# Nanobody variants against COP9 signalosome subunit 8

The target is subunit 8 of the flowering-plant COP9 signalosome, a regulator of cullin-RING ubiquitin ligases. The site is a helical surface of aromatic, polar and charged side chains.

Target sequence: MMDLSQLQSTLASKSYEKIADICDEVMLQVASRGIAFQEEWPYAIHLLGHIYVNDLNSARFLWKSIPQRIKESRPELVAAWKIGQCLWNRDYAGVYGAIRGFGWSPEVIGLVTTFSENYTKKMFQLLTSAYSTITVADVAHFVGMSEDDATNFVILTSDFSALPAM

Starting nanobody: EVQLVESGGGLVQPGGSLTLSCAASGSSISNYIMAWYRQAPGKKRELVAEIWDGGRPQYMDSVKGRFTISRDNAKNSVYLQMNSLRAEDTAVYYCAAMPASIMTDEPDHWGQGTLVTVSS

Predicted complex (target, then binder):
């Protein structure tokens, strides 16, 4: 049985930025012991760890290394990969669709939720930096959220550059 | 459409070294993620290493520390330096290319392969 105690404590402390490195280190240790494939390996958490730190090259590499039979048997892993695909293809609204379109397990939901909050902040910052004036309707359309959600987010960020659609 | 031709395969003793080359033609590799795959007798083709334009190599754990992938966009070529070779590295090695602009699960383009045999 492989030792995932460090990963478990990292998840419990919500130190999501460390997940990818910890998973990479543990996976290397498992490989050095001749354990080629582990049915118990936390593929979805590992993949989301790379996505969380915006390391899409490593996320893609991990995805390609996962046996097809595991991908076919794990809907949460496939849902996590959909987030990565949307990010890679610059389908920014699709990221929200991928997050909202799956019922995340208790061990994953915190990571996904925190990623979504950070992602939303960055998207609003990019939009307000790129436009001198932008309507709430334009923000909602661009990032794939309701106008009510876009309004609430703009108010919470205190960005007067984004104006509500009148 | 990029066309890929591998070279540099051969017979080598355990612990030895070998450099594989992949010459690309028809298109610049600058728009592609370049990779090496290998297929051992009786096994499925497996990813070995990838390199993103900008020099960001990635390796499977079974080869990390022993293999180095590199690319030279000016020569439209990709290389795999293989050190500390082991019997289990015996395989046909394939150069592969996939577009950097749109995520796909499989490479679009493959070379013909070059055989590496590690044998005492």
């Amino acid at each position: 049985m492989m030792d995932l105690s460090q990963l478990q404590s990292t998840l419990a402390s919500k130190s999501y930025e460390k997940i990818a490195d910890i998973c990479d280190e543990v996976m290397l240790q498992v490989a050095s012991r001749g354990i080629a494939f582990q049915e118990e390996w936390p593929y979805a958490i590992h993949l989301l760890g790379h996505i969380y730190v915006n390391d899409l090259n490593s996320a893609r590499f991990l995805w390609k290394s996962i046996p097809q039979r595991i991908k076919e048997s794990r809907p949460e892993l496939v849902a996590a990969w959909k987030i990565g695909q949307c990010l890679w293809n610059r389908d920014y609204a699709g990221v929200y669709g991928a997050i909202r379109g799956f019922g995340w397990s208790p061990e994953v939901i915190g990571l996904v939720t925190t990623f979504s909050e950070n992602y939303t902040k960055k998207m609003f910052q990019l939009l307000t930096s790129a436009y001198s004036t932008i309507t709430v309707a334009d923000v909602a359309h661009f990032v794939g959220m309701s106008e009510d959600d876009a309004t609430n987010f703009v108010i919470l960020t205190s960005d007067f550059s984004a104006l509500p659609a009148m | 459409e990029v066309q890929l031709v591998e070279s540099g395969g051969g017979l080598v003793q355990p612990g030895g070294s070998l450099t594989l080359s992949c010459a690309a033609s028809g298109s610049s590799i600058s728009n592609y993620i370049m990779a090496w795959y290998r297929q051992a007798p009786g096994k499925k083709r497996e990813l070995v290493a990838e390199i993103w334009d900008g020099g960001r190599p990635q390796y499977m754990d079974s080869v990390k520390g022993r293999f180095t992938i590199s690319r030279d966009n000016a020569k439209n070529s990709v290389y795999l330096q293989m050190n500390s070779l082991r019997a289990e590295d015996t395989a046909v090695y394939y150069c592969a290319a996939m577009p950097a602009s749109i995520m796909t699960d499989e490479p679009d383009h493959w070379g013909q392969g070059t055989l590496v045999t590690v044998s005492s």

All structures and binding changes here are computed predictions, not measurements. Each variant is compared with the template, the best design so far. Mutations are always in the binder, and numbering is sequential along each chain, following no antibody scheme.

## 1. Met103Phe

Met103 sits in CDR3 and has no assignable contacts, because the starting nanobody cannot be placed reliably. Does Met103Phe gain or lose affinity?

Result: It gains greatly in predicted affinity and becomes the template. Phe103 lies against target Arg60, Trp63, Trp81, Gln85 and Trp88, with a backbone hydrogen bond to Asn89. A rigid aromatic ring probably suits this tryptophan-rich pocket better than flexible methionine.

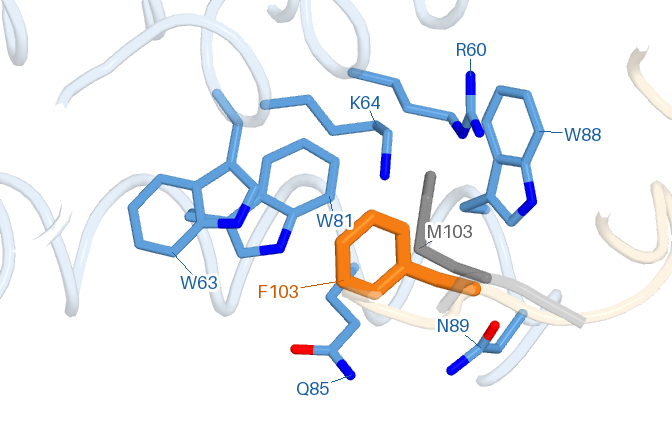
Met103Phe, with the old side chain gray, the new one orange and target residues, including Trp63, Trp81 and Trp88, blue. Each close-up shows one of several predicted models, with close polar atoms joined by dashes; the text counts only contacts that most of the models share.

## 2. Asp105Tyr

Asp105 in CDR3 hydrogen-bonds to target Trp63 and makes a backbone hydrogen bond to Lys64. How does Asp105Tyr compare with the template?

Result: Predicted affinity falls sharply, and no dependable pose remains. Tyrosine may be too bulky to replace the small hydrogen-bond acceptor.

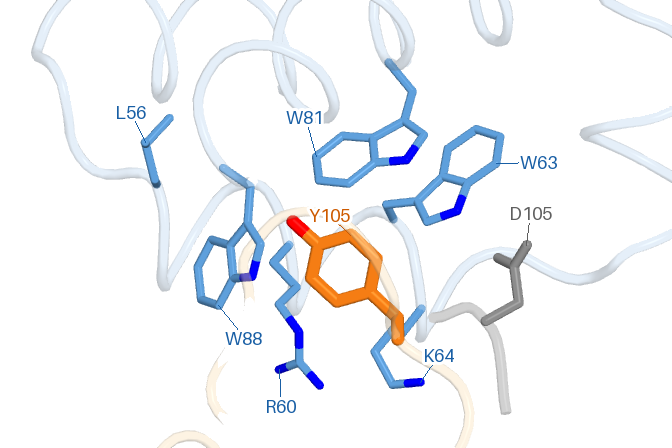
Asp105Tyr laid onto the template's pose, near target Trp63 and Lys64.

## 3. Gln58Tyr

Gln58 in CDR2 hydrogen-bonds to target Ser58 and rests on Phe61. How would binding shift with Gln58Tyr?

Result: It is predicted to weaken greatly. Tyrosine keeps both contacts and adds target Asn57, while the binder's framework gains contacts with target Lys64 and Ala31. These additions leave the loss unexplained.

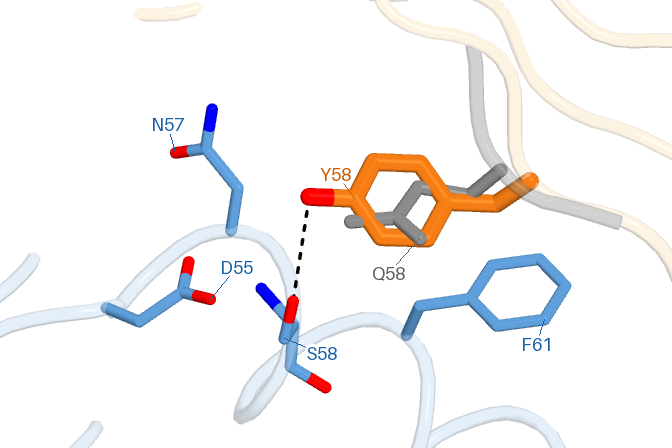
Gln58Tyr beside target Asn57, Ser58 and Phe61.

## 4. Met98Tyr/Asp105Leu

In CDR3, Met98 grazes target Arg60 and Lys64, while binder Asp105 bonds to target Trp63 and Lys64. Is Met98Tyr/Asp105Leu likely to gain or lose affinity?

Result: A large loss is predicted, with no settled pose. Leucine's side chain cannot hydrogen-bond, which may matter, but either mutation could be responsible.

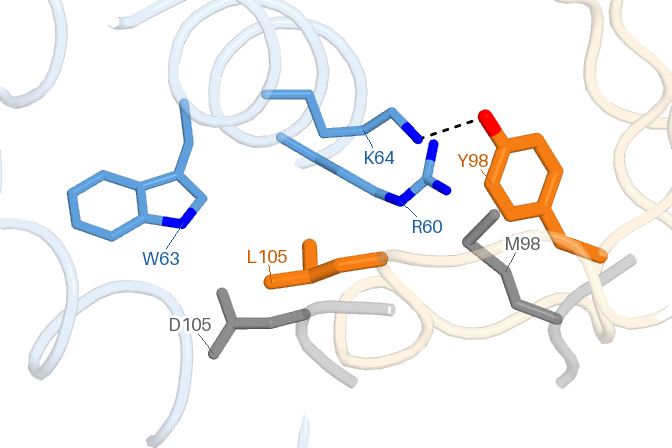
Met98Tyr/Asp105Leu with target Arg60, Trp63 and Lys64.

## 5. Tyr59Trp/Ile102Leu

Tyr59 in CDR2 brushes target Phe61, and Ile102 in CDR3 rests on target Asn89. What would you expect Tyr59Trp/Ile102Leu to do to binding, if anything?

Result: Modelled binding is far weaker, and the binder's placement becomes uncertain. Both mutations conserve chemical character, so shape may matter at one or both positions.

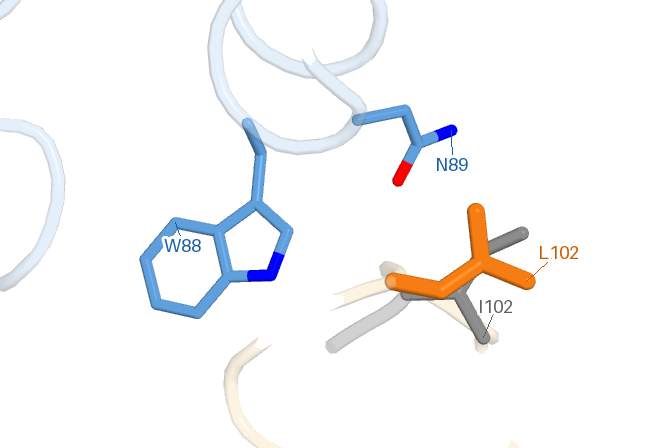
Ile102Leu beside target Trp88 and Asn89.

## 6. Gln58Val

The template's Gln58 contacts target Ser58 and Phe61. Does Gln58Val gain or lose affinity?

Result: It loses heavily in predicted affinity. Valine still touches target Phe61 but makes no hydrogen bond. Its branching close to the backbone may fit this position poorly.

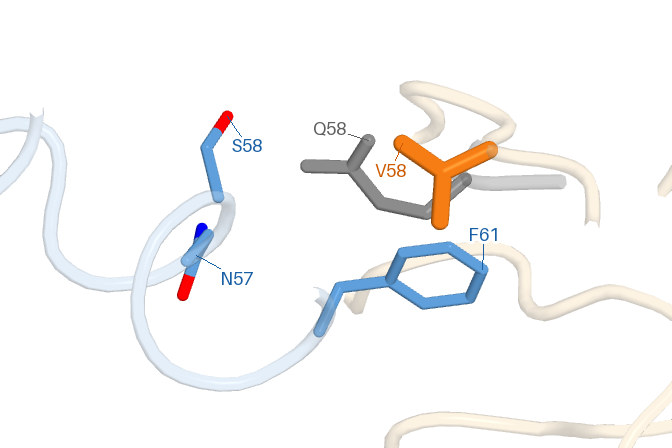
Gln58Val near target Asn57, Ser58 and Phe61.

## 7. Ile102Thr

Binder Ile102 leans on target Asn89. How does Ile102Thr compare with the template in affinity?

Result: Computed affinity is much lower. Threonine only skims target Trp88 and Asn89. Binder Ala100 and Asp105 lose their backbone hydrogen bonds, although Glu50 and Met98 gain contacts. The larger, nonpolar isoleucine may help hold CDR3 in place.

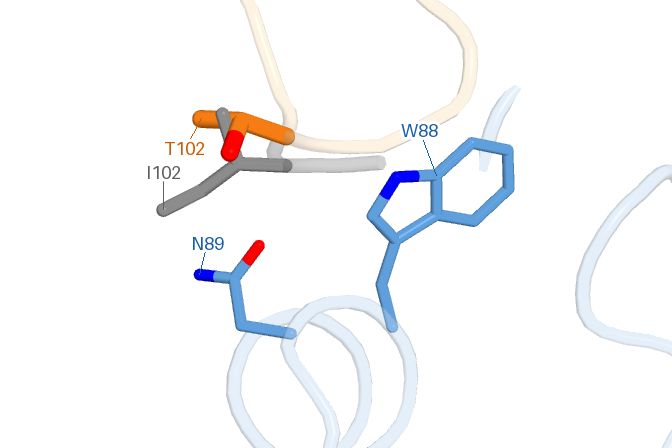
Ile102Thr with target Trp88 and Asn89.

## 8. Gln58Pro

Binder Gln58 offers its amide to target Ser58 and lies against Phe61. How would binding shift with Gln58Pro?

Result: It is predicted to strengthen, and Pro58 joins Phe103 in the template. Proline sits against target Asn57 and Phe61. Binder Glu50 gains a salt bridge to target Lys64, and binder Met98 settles on target Arg60, while binder Arg56 and Met60 lose contacts. Proline's compact ring and restricted backbone may seat CDR2 more favorably, outweighing the lost hydrogen bond.

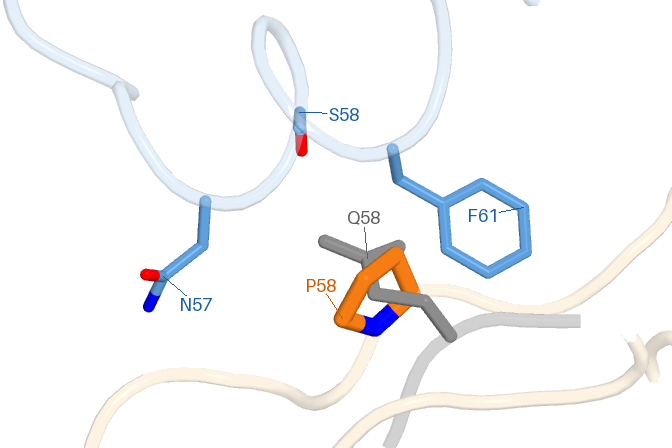
Gln58Pro beside target Asn57, Ser58 and Phe61.

## 9. Ala100Phe

Ala100 in CDR3 makes a backbone hydrogen bond to target Trp88. Is Ala100Phe likely to gain or lose affinity?

Result: A steep loss is predicted, and no reliable pose emerges. The large ring may distort the loop.

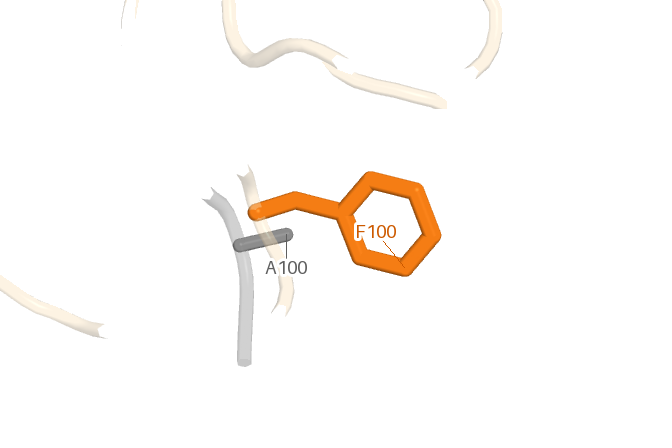
Ala100Phe, with no target residue close enough to draw.

## 10. Ala100Val

Binder Ala100, bonded through the backbone to target Trp88, carries only a methyl group. What would you expect from Ala100Val?

Result: Predicted binding is much weaker. Valine hardly reaches target Trp88, the hydrogen bond disappears, and binder Ile102 leaves target Asn89, though new contacts form outside CDR3. Even modest bulk here seems to disturb the loop.

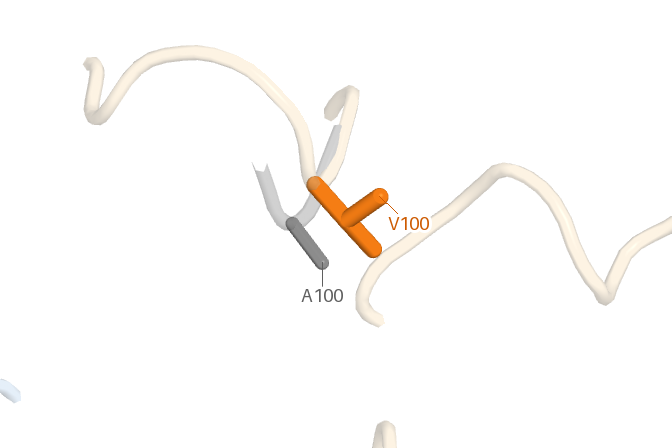
Ala100Val, with no target residue near enough to show.

## 11. Pro58Asn

Binder Pro58 touches target Asn57 and Phe61. Does Pro58Asn gain or lose affinity?

Result: Computed affinity drops markedly. Asparagine retains only target Phe61, and binder Glu50 loses its salt bridge to target Lys64. This fits the idea that proline's shape positions CDR2.

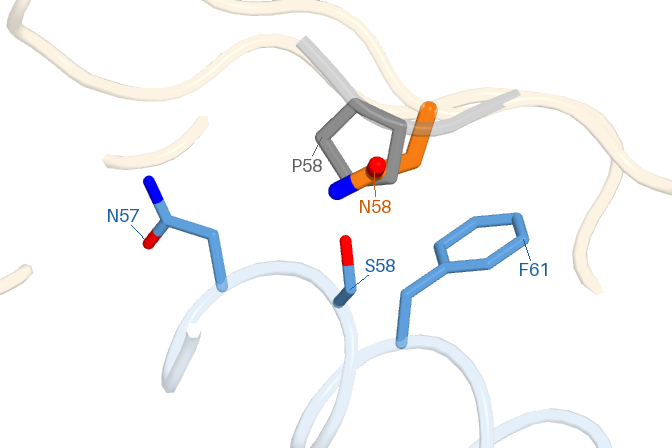
Pro58Asn near target Asn57, Ser58 and Phe61.

## 12. Pro58Tyr/Ile102Arg

Binder Pro58 meets target Asn57 and Phe61, and binder Ile102 meets target Asn89. How does Pro58Tyr/Ile102Arg compare with the template?

Result: Predicted affinity is far lower, with no trustworthy pose. Both positions are sensitive to single mutations, so either larger side chain could contribute.

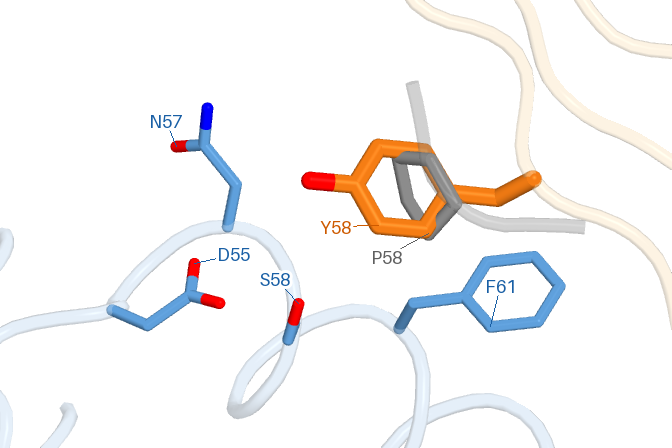
Pro58Tyr with target Asp55, Asn57, Ser58 and Phe61.

## 13. Trp52Asn/Met98Glu

Trp52 in CDR2 lies against target Trp88, and Met98 in CDR3 against target Arg60. How would binding shift with Trp52Asn/Met98Glu?

Result: It is predicted to strengthen, and both mutations enter the template. Asn52 hydrogen-bonds to target Asn57, while binder Glu98 keeps the packing and forms salt bridges with target Arg60 and Lys64. Both polar pairings plausibly help, but their effects cannot be separated.

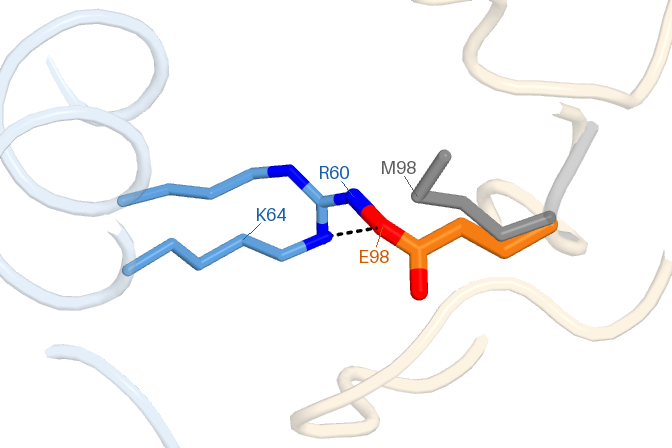
Met98Glu beside target Arg60 and Lys64.

## 14. Tyr59Val/Phe103Val

Binder Tyr59 lightly touches target Phe61, and binder Phe103 fills the tryptophan-rich pocket. Is Tyr59Val/Phe103Val likely to gain or lose affinity?

Result: A loss is predicted. Val59 keeps the light contact, but Val103 reaches only target Trp81 and Trp88, and binder Asp105 loses its bond to target Trp63. An underfilled pocket is a likely cause, though Tyr59Val may contribute.

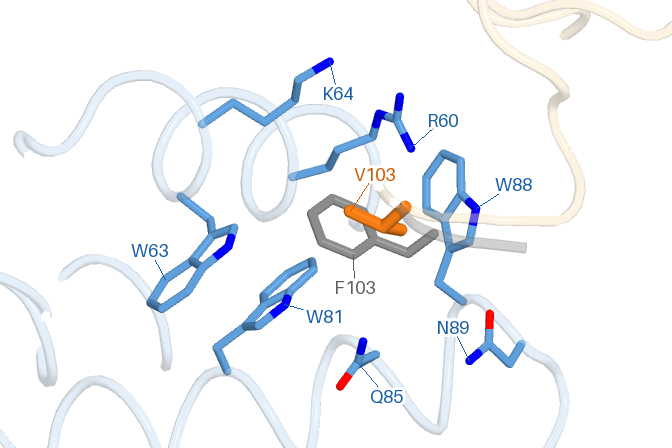
Phe103Val among target residues including Trp63, Trp81 and Trp88.

## 15. Glu98Trp/Asp105Trp

Binder Glu98 pairs with target Arg60 and Lys64, and binder Asp105 with target Trp63. What would you expect from Glu98Trp/Asp105Trp?

Result: Modelled binding weakens severely, and the binder has no clear placement. Replacing two acids with bulky rings may crowd this basic surface, with neither mutation singled out.

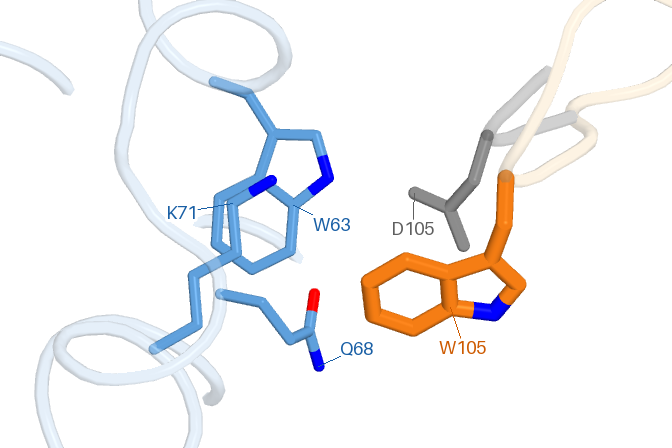
Asp105Trp near target Trp63, Gln68 and Lys71.

## 16. Ile33Glu/Gly54Ile

Ile33 in CDR1 rests on target Arg60 and Trp88, and Gly54 in CDR2 makes a backbone hydrogen bond to target Asn57. Does Ile33Glu/Gly54Ile gain or lose affinity?

Result: It loses greatly in predicted affinity. Those contacts persist and Glu33 adds a salt bridge to target Arg60, but binder Ala100 loses its bond to target Trp88. Burying a charge or losing glycine's flexibility could be the cost.

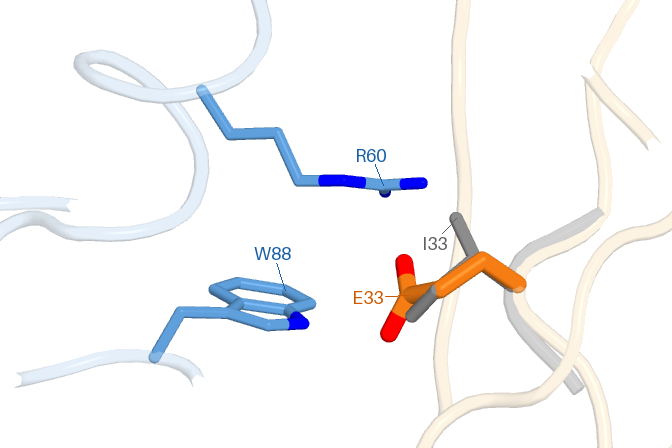
Ile33Glu beside target Arg60 and Trp88.

## 17. Glu50Met/Asp105Phe

Glu50 in CDR2 forms salt bridges with target Arg60 and Lys64 and touches Phe61; binder Asp105 bonds to target Trp63. How does Glu50Met/Asp105Phe compare with the template?

Result: Computed affinity is far lower. Met50 keeps the packing without the salt bridges, Phe105 makes only a backbone hydrogen bond to target Lys64, and binder Ala100 loses its bond to target Trp88. Lost polar pairing at either position may be responsible.

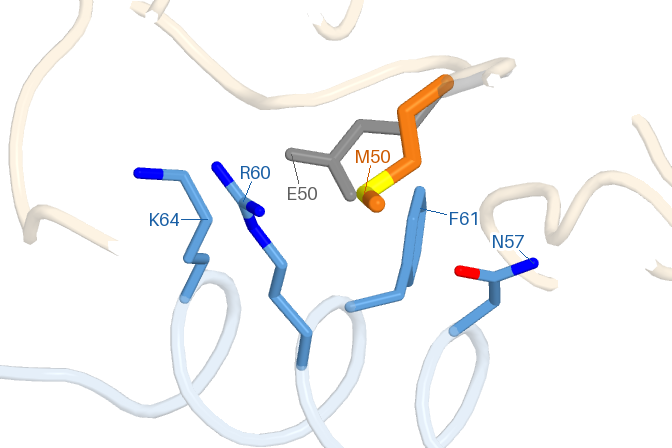
Glu50Met with target Arg60, Phe61 and Lys64.

## 18. Glu98Phe

Binder Glu98 forms salt bridges with target Arg60 and Lys64. How would binding shift with Glu98Phe?

Result: Predicted binding stays about the same, and the template keeps Glu98. Phenylalanine lies against both basic residues. Target Lys64 loses its salt bridge to binder Glu50 but gains contacts with binder Leu47, Thr104 and Asp105. Packing and backbone hydrogen bonds apparently offset the lost charge pairs.

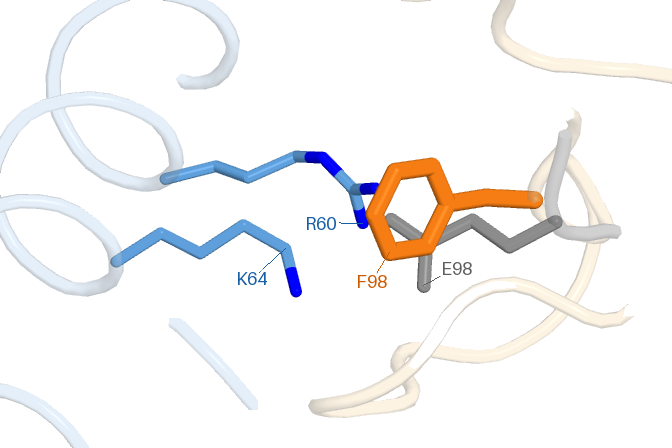
Glu98Phe beside target Arg60 and Lys64.

## What this target wants

The best design is variant 13, carrying Trp52Asn/Gln58Pro/Met98Glu/Met103Phe. It has a confidently modelled interface and is predicted to bind far better than the start.

Final sequence: EVQLVESGGGLVQPGGSLTLSCAASGSSISNYIMAWYRQAPGKKRELVAEINDGGRPPYMDSVKGRFTISRDNAKNSVYLQMNSLRAEDTAVYYCAAEPASIFTDEPDHWGQGTLVTVSS

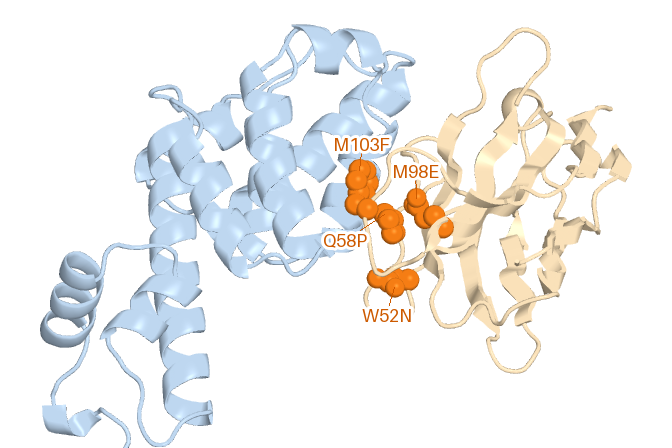
The final complex, with the target pale blue, the binder pale orange and side chains that differ from the start as orange spheres.

The predictions favor phenylalanine at binder position 103, among target Trp63, Trp81 and Trp88, and proline at binder position 58, against target Asn57 and Phe61. Glutamates at binder positions 50 and 98 complement target Arg60 and Lys64, although phenylalanine serves about equally at 98. Binder Asn52 and Asp105 supply small polar partners for target Asn57 and Trp63, with the asparagine's benefit untested alone.

The predictions also favor keeping the binder's small Ala100 and nonpolar Ile102. They disfavor bulk at 100 or 105, and tyrosine, valine or asparagine at 58. Extra contacts alone do not ensure stronger predicted binding.